A phenylalanine in a loop of the bacterial protein GrpE lies against the framework of the nanobody considered here. The rest of the site spreads over neighboring strands and a stretch of helix. All structures and effects on binding are computed, not measured, and may be mistaken.

GrpE target: MSEQKQEFENENAENSEHLQDENLQNIEDVEQNKLQKDYDELKDKYMRANAEFENIKKRMEKEKLSAMAYANESFAKDLLDVLDALEAAVNVECQDEISLKIKEGVQNTLDLFLKKLEKHGVALIKDEKEFDPNLHEAMFHVDSENHQSGEVVQVLQKGYKIADRVIRPTKVSVAK

Starting nanobody: EVQLVESGGGLVQAGGSLRLSCVASGILVILNVMAWYRQPPGNERDWVATIDNQKIMYADSVKGRFTVSRDNAKNTLYLQMNSLEPEDTATYYCWDLQNDIWGQGTLVTVSS

Computed backbone of the complex, before any changes:
């Protein structure tokens, strides 16, 4: 199957060269057809693999962004007890001047702590009169003249969210 | 570690009085929302009363008969129970809402 197949003098080498040329051309056609089929299969597999790779990359980038948005959830959840303690200390009733100044210092500390948490997407769940089972946990029911049945009467423990995810619901009492 | 230890339960005749104590360690009672719950035999725990810095709230079934108080120097929460009825028979529990910690409970039995 060498270059000696320069049988392009077909017109002068009648039947014998024509038959040999047809056989060699048939062999070349079969081999070229097989190579083309193999190439097409490989190209198709390559294109499918690239498409799959791009889909994996897009999914992984989406997962990375989500993980970054909620990275501090567990850490923030552990700190909520500290927020509760600071809030309780601020609400201690006192009348003497020194205690009032200490209480003011604790209030400023709580405010600063909340501001720092907000920079990382952690925010207080707003106090609302209407009970929302996605935001609130009802601990007990009480009579209240000023509330309709099922309304929030008292906030017992403040809830927090990170971005749009509740890390701790607000614990409330609700009207009978 | 946070611990709550209830005491003061016992047998009392209907119409009698009893005072329960809950001694706390690892927390300060004045800094936490504290509650009393009770579990009648064979039943779920029922809310009795809650105390925080702003107010004390009572279940309807105990209003006017039970009084919650605290002694901050002793870090102790109290439940004064007056005019006891057989329906008040239960194991009484102290609860710290912020830490979700329960005491072991103290049994109160009210005989007719």
């Amino acid at each position: 199957m060498s270059e000696q197949k320069q049988e392009f003098e077909n017109e002068n080498a009648e039947n014998s060269e024509h038959l040999q040329d047809e056989n060699l051309q048939n062999i070349e056609d079969v081999e070229q057809n097989k190579l083309q089929k193999d190439y097409d299969e490989l190209k198709d597999k390559y294109m499918r693999a690239n498409a799959e790779f791009e889909n994996i990359k897009k999914r992984m980038e989406k997962e990375k962004l989500s993980a970054m948005a909620y990275a501090n959830e567990s850490f923030a959840k552990d700190l909520l007890d500290v927020l509760d303690a600071l809030e309780a200390a601020v609400n201690v009733e006192c009348q003497d001047e020194i205690s009032l100044k200490i209480k003011e210092g604790v209030q400023n500390t709580l405010d600063l702590f909340l501001k720092k948490l907000e920079k990382h997407g952690v925010a207080l769940i707003k106090d609302e009169k209407e009970f929302d089972p996605n935001l609130h946990e009802a601990m007990f029911h009480v009579d209240s003249e000023n509330h309709q049945s099922g309304e929030v009467v008292q906030v017992l423990q403040k809830g927090y969210k990170i971005a749009d995810r509740v890390i701790r619901p607000t614990k409330v009492s609700v009207a009978k | 570690e946070v611990q709550l230890v209830e005491s003061g339960g016992g047998l009392v005749q209907a119409g009698g009085s009893l005072r329960l104590s809950c001694v706390a360690s690892g927390i300060l009672v004045i800094l936490n929302v504290m509650a009393w719950y009770r579990q009648p035999p064979g039943n779920e725990r029922d809310w009795v009363a809650t105390i925080d810095n702003q107010k004390i709230m009572y279940a309807d079934s105990v209003k006017g008969r039970f009084t919650v108080s605290r002694d901050n120097a002793k870090n102790t929460l109290y439940l004064q129970m007056n005019s006891l009825e057989p329906e008040d028979t239960a194991t009484y529990y102290c609860w710290d809402l912020q830490n979700d910690i329960w005491g072991q409970g103290t049994l109160v039995t009210v005989s007719s």

Residues are numbered sequentially along each chain, without an antibody scheme. The nanobody's framework Trp47 and CDR2 Thr50 meet that phenylalanine, GrpE Phe140. CDR1 faces the helix, CDR2 reaches both helix and strands, and CDR3 lies mainly over GrpE Met139, Leu156, Gln157 and Lys171. Every substitution is in the nanobody, and each mutant is compared with the template, the best design so far.

The first mutant, L31K with D52G, is predicted to weaken binding. In the template, Leu31 rests against GrpE Ala88 and Ala89, and Asp52 hydrogen-bonds to GrpE Gln154. The mutant cannot be placed reliably. A charge beside two methyl groups may be costly, but so may a flexible glycine in CDR2.

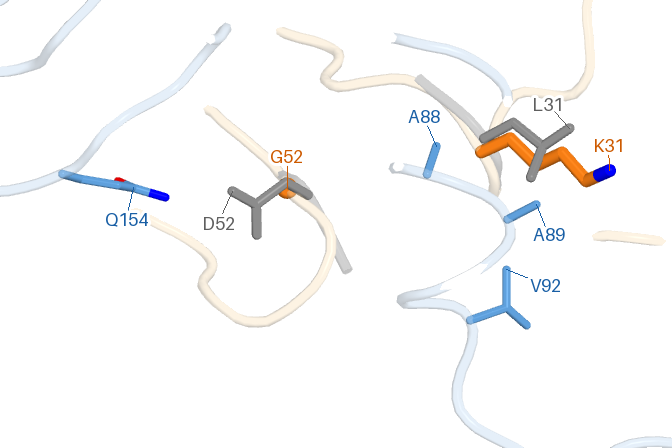
L31K and D52G overlaid on the template's pose near GrpE Ala88, Ala89, Val92 and Gln154, with old side chains gray, new ones orange and target residues blue. Each close-up shows one of several predicted models, with close polar atoms joined by dashes; the discussion ignores those that don't recur across predictions.

Combining V33W with M57T also ranks worse. Val33 only grazes GrpE Leu156, while Met57 spans GrpE Val142 and Gln154. The mutant's position is uncertain: tryptophan may be too bulky, threonine too short, or both.

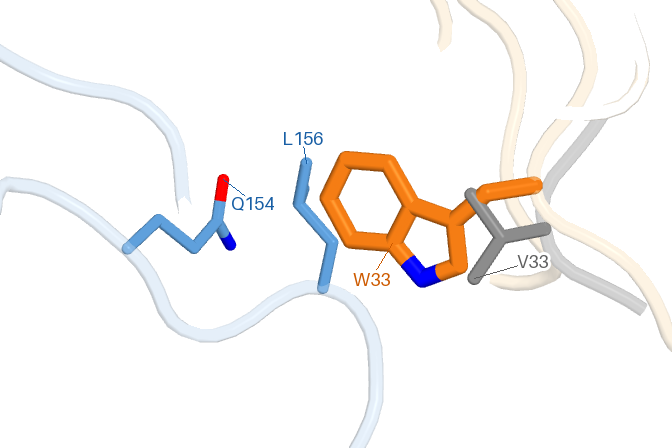
V33W beside GrpE Gln154 and Leu156.

I30H alone gives a predicted loss, with no dependable binding geometry. Ile30 makes a hydrophobic contact with GrpE Val92, for which a flat, polar imidazole is probably a poor replacement.

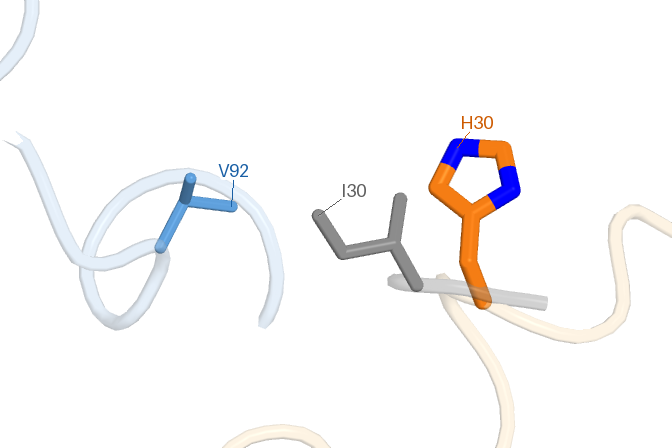
I30H next to GrpE Val92.

With D52N, predicted affinity is essentially unchanged. The hydrogen bond to GrpE Gln154 disappears, and Asn52 merely brushes Gln154, Val155 and Leu156. Neither that bond nor the negative charge seems to contribute much, and the template keeps Asp52.

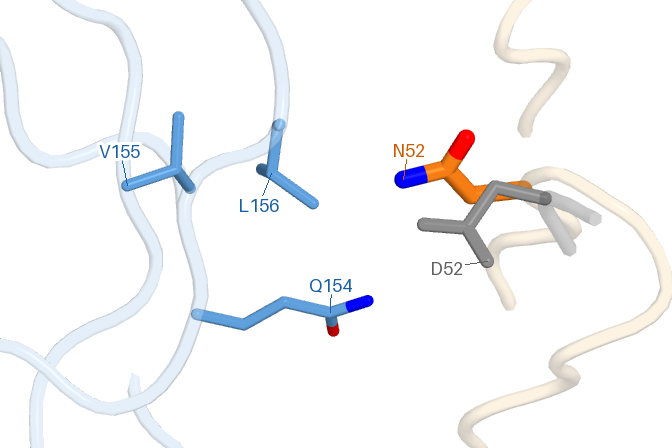
D52N with GrpE Gln154, Val155 and Leu156.

L97F is predicted to weaken binding. Leu97 of CDR3 nestles among GrpE Leu156, Gln157 and Lys171, whereas the mutant finds no convincing pose. Both side chains are hydrophobic, so the likely difficulty is the size and rigidity of the ring.

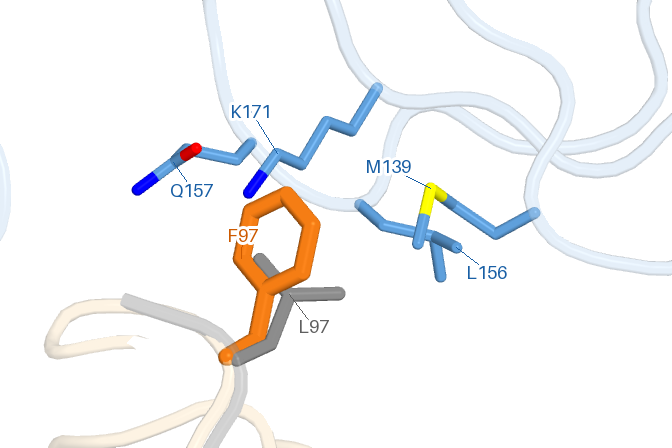
L97F overlaid on the template's pose, among GrpE Met139, Leu156, Gln157 and Lys171.

Pairing L31V with L97F ranks worse than the template too, and the pose remains unresolved. Valine may fall short of GrpE Ala88 and Ala89, but L97F is unfavorable by itself, so little can be learned about position 31.

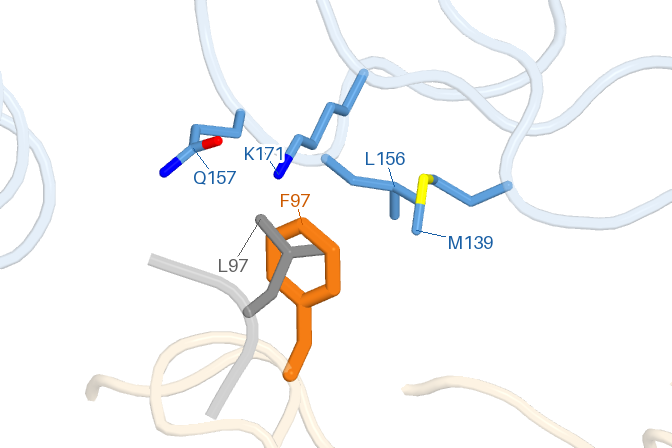
L97F of the double mutant, near GrpE Met139, Leu156, Gln157 and Lys171.

For I30H with M57L, predicted affinity is lower. Again there is no trustworthy model of the complex. The histidine opposite GrpE Val92 could account for this, leaving open whether leucine can replace methionine against GrpE Val142 and Gln154.

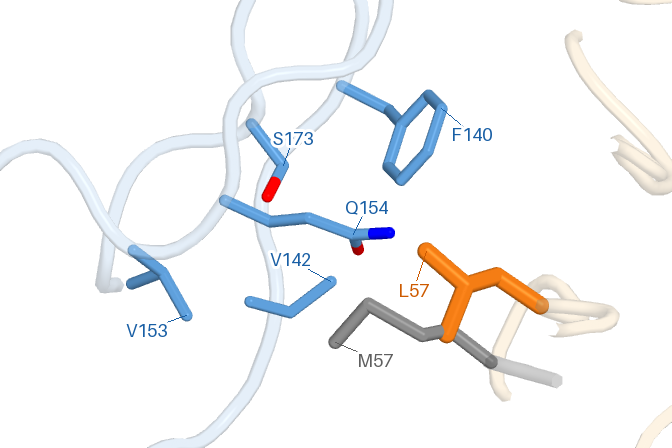
M57L facing GrpE Phe140, Val142, Gln154 and Ser173.

N53F together with M57Q is predicted to strengthen binding. Phe53 gives up the hydrogen bond from Asn53 to the backbone of GrpE Ala88, and instead lies against Ala88 and Asn91. Gln57 keeps contact with GrpE Val142, adds Phe140, and hydrogen-bonds to Gln154 and Ser173. Glutamine has about the reach of methionine but ends in an amide, which plausibly suits this partly polar surface. Either substitution could supply the gain, and both enter the template.

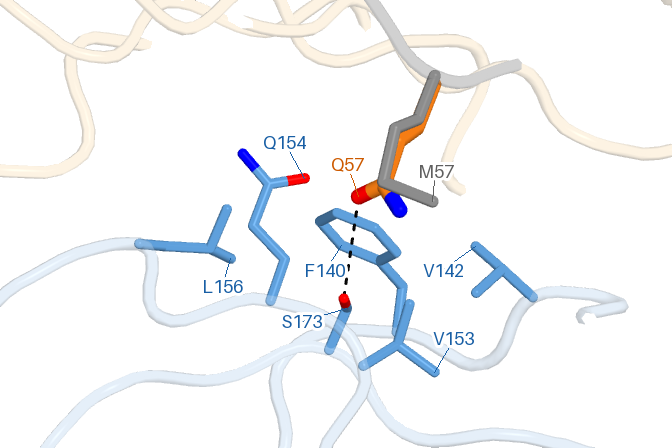
M57Q among GrpE Phe140, Val142, Gln154 and Ser173.

The mutant carrying F53R and N99G ranks level with the new template and is not retained. Arg53 still touches GrpE Asn91 but not Ala88, and nanobody Ile30 loses GrpE Val92. Position 99 makes no lasting contact in either form. The contacts do not explain why these losses cost so little.

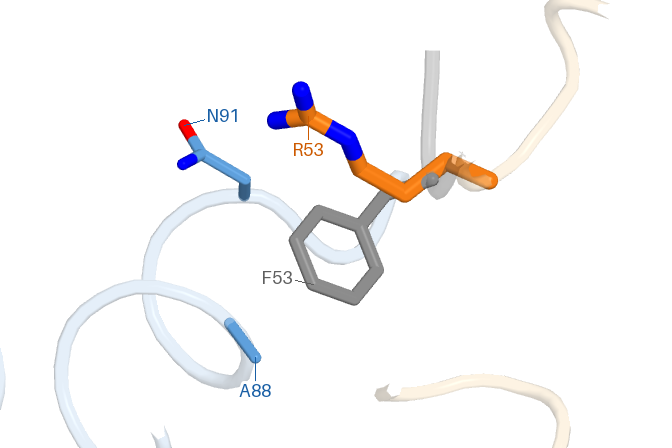
F53R beside GrpE Ala88 and Asn91.

L31Q with T50M brings a predicted loss. Gln31 touches GrpE Ala88 as leucine does, and Met50 extends from GrpE Phe140 to Leu156. Nanobody Ala35, Tyr37 and Trp95 also come to touch Phe140, but Gln57 loses its hydrogen bond to GrpE Ser173. The added contact may reflect a shifted interface that fits less well.

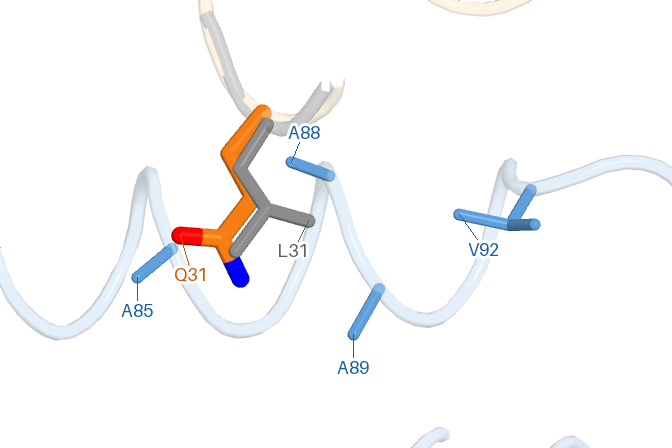
L31Q facing GrpE Ala85, Ala88, Ala89 and Val92.

D52K ranks better. In place of the aspartate's hydrogen bond to GrpE Gln154, Lys52 forms a salt bridge with GrpE Glu87, donates a hydrogen bond to the backbone of Val155 and lies along Leu156. Nanobody Gln57 also settles against GrpE Gln154. Since removing the charge with asparagine changed little, the benefit probably comes from lysine's length and positive tip. Lys52 is carried forward.

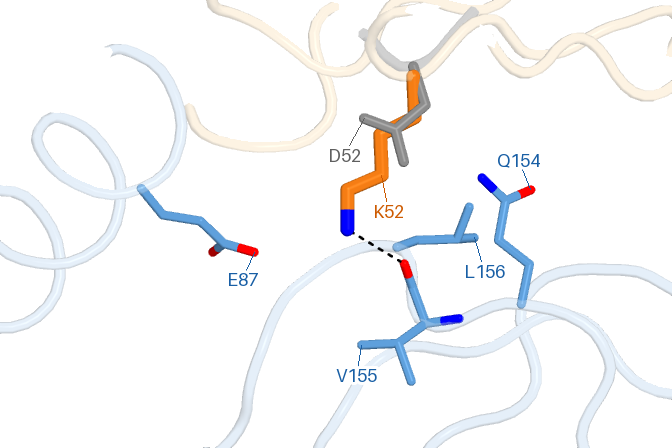
D52K with GrpE Glu87, Gln154, Val155 and Leu156.

Introducing F53L and Q98N yields a predicted gain. Leu53 keeps GrpE Asn91 and exchanges Ala88 for Val92, a natural aliphatic partner. Asn98, like the glutamine before it, only skims the target. Nanobody Leu97 picks up GrpE Met139, while Lys52 gains a hydrogen bond to the backbone of GrpE Leu156 and loses the Glu87 salt bridge, which thus appears dispensable. Both substitutions join the template, their separate effects unknown.

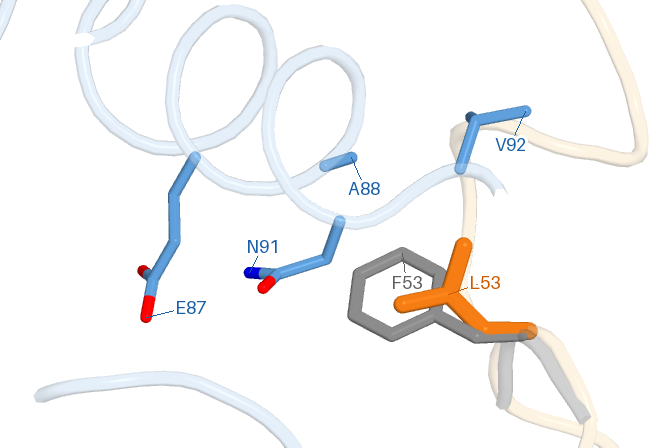
F53L near GrpE Glu87, Ala88, Asn91 and Val92.

With L31G, predicted affinity is lower. Leucine covers GrpE Ala88 and Ala89, whereas glycine scarcely reaches Ala88. Alanines project so little from a helix that the binder probably has to supply the bulk for this contact.

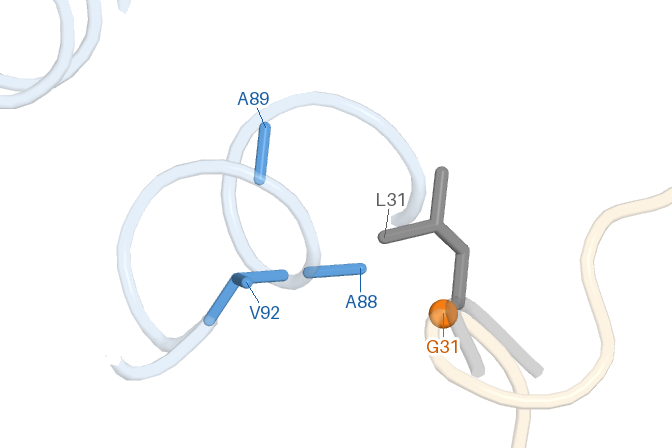
L31G opposite GrpE Ala88, Ala89 and Val92.

V33I combined with T50W ranks far worse. Trp50 touches GrpE Gln154 and Leu156 as well as Phe140, but Ile33 meets Leu156 more loosely than valine does. Nanobody Gln57 loses GrpE Phe140 and the bond to Ser173, and Leu97 loses GrpE Leu156. The indole may wedge the surfaces apart, although V33I could contribute.

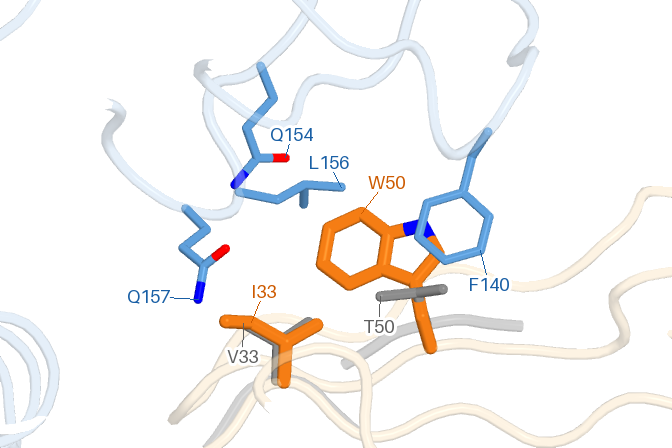
T50W and V33I with GrpE Phe140, Gln154, Leu156 and Gln157.

K52N with L97S causes a large predicted loss, and the mutant has no reliable pose. Asparagine is probably too short for the bonds Lys52 makes to the backbone of GrpE Val155 and Leu156. Serine, small and polar, is unlikely to fill the place of Leu97 among GrpE Met139, Leu156, Gln157 and Lys171. The loss cannot be apportioned between them.

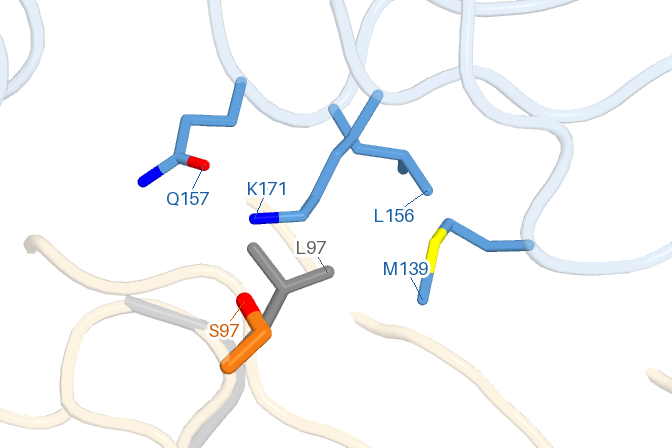
L97S overlaid on the template's pose, among GrpE Met139, Leu156, Gln157 and Lys171.

T50R by itself is predicted to weaken binding greatly. Thr50 sits against GrpE Phe140, and with arginine the complex cannot be modelled with confidence. Methionine and tryptophan here also belonged to poorer mutants, suggesting that space is tight, and burying a charge may add to the cost.

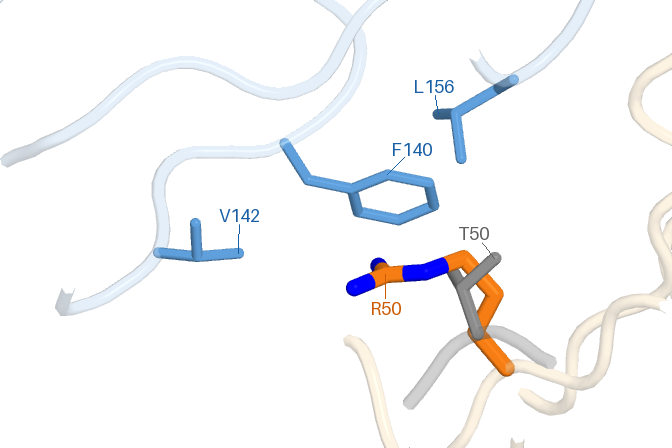
T50R near GrpE Phe140, Val142 and Leu156.

L53N with Q57M, which restores the starting residues at both positions, ranks worse. Asn53 loses GrpE Val92 and only brushes Ala88 and Asn91. Met57 retains GrpE Phe140, Val142 and Gln154 but lacks the hydrogen bond to Ser173. This supports the Leu53 and Gln57 pair without separating their contributions.

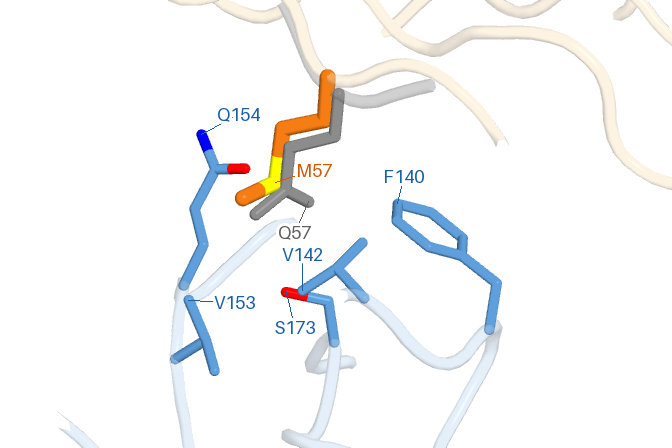
Q57M facing GrpE Phe140, Val142, Gln154 and Ser173.

The best design overall carries D52K, N53L, M57Q and Q98N. It ranks far better than the starting nanobody, and its interface is predicted with confidence.

Final nanobody: EVQLVESGGGLVQAGGSLRLSCVASGILVILNVMAWYRQPPGNERDWVATIKLQKIQYADSVKGRFTVSRDNAKNTLYLQMNSLEPEDTATYYCWDLNNDIWGQGTLVTVSS

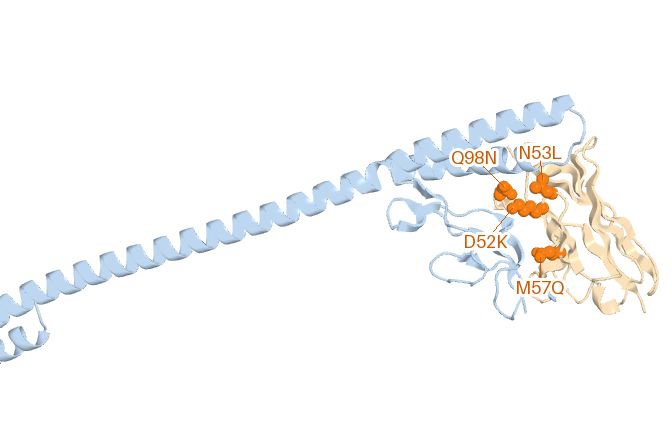
The final complex, with GrpE pale blue, the nanobody pale orange and the side chains that differ from the start as orange spheres.

Against the GrpE helix and its adjoining loop, the predictions favor aliphatic side chains: nanobody Leu31 over Ala88 and Ala89, and Ile30 and Leu53 at Val92, though position 53 appears fairly tolerant. Along the strands they favor long side chains with polar tips, namely Lys52 bonding to the backbone of GrpE Val155 and Leu156, and Gln57 bonding to GrpE Ser173. Between these regions, close fit seems to matter most, with compact Thr50 beside Trp47 at GrpE Phe140, and Val33 and Leu97 at GrpE Leu156.

The predictions argue against histidine at nanobody position 30, glycine at 31, and phenylalanine at 97. They also disfavor arginine at 50 and, on the weaker evidence of double mutants, other large side chains at 50 or 33. Extra contacts near GrpE Phe140 appear to be a poor bargain when they displace those already there.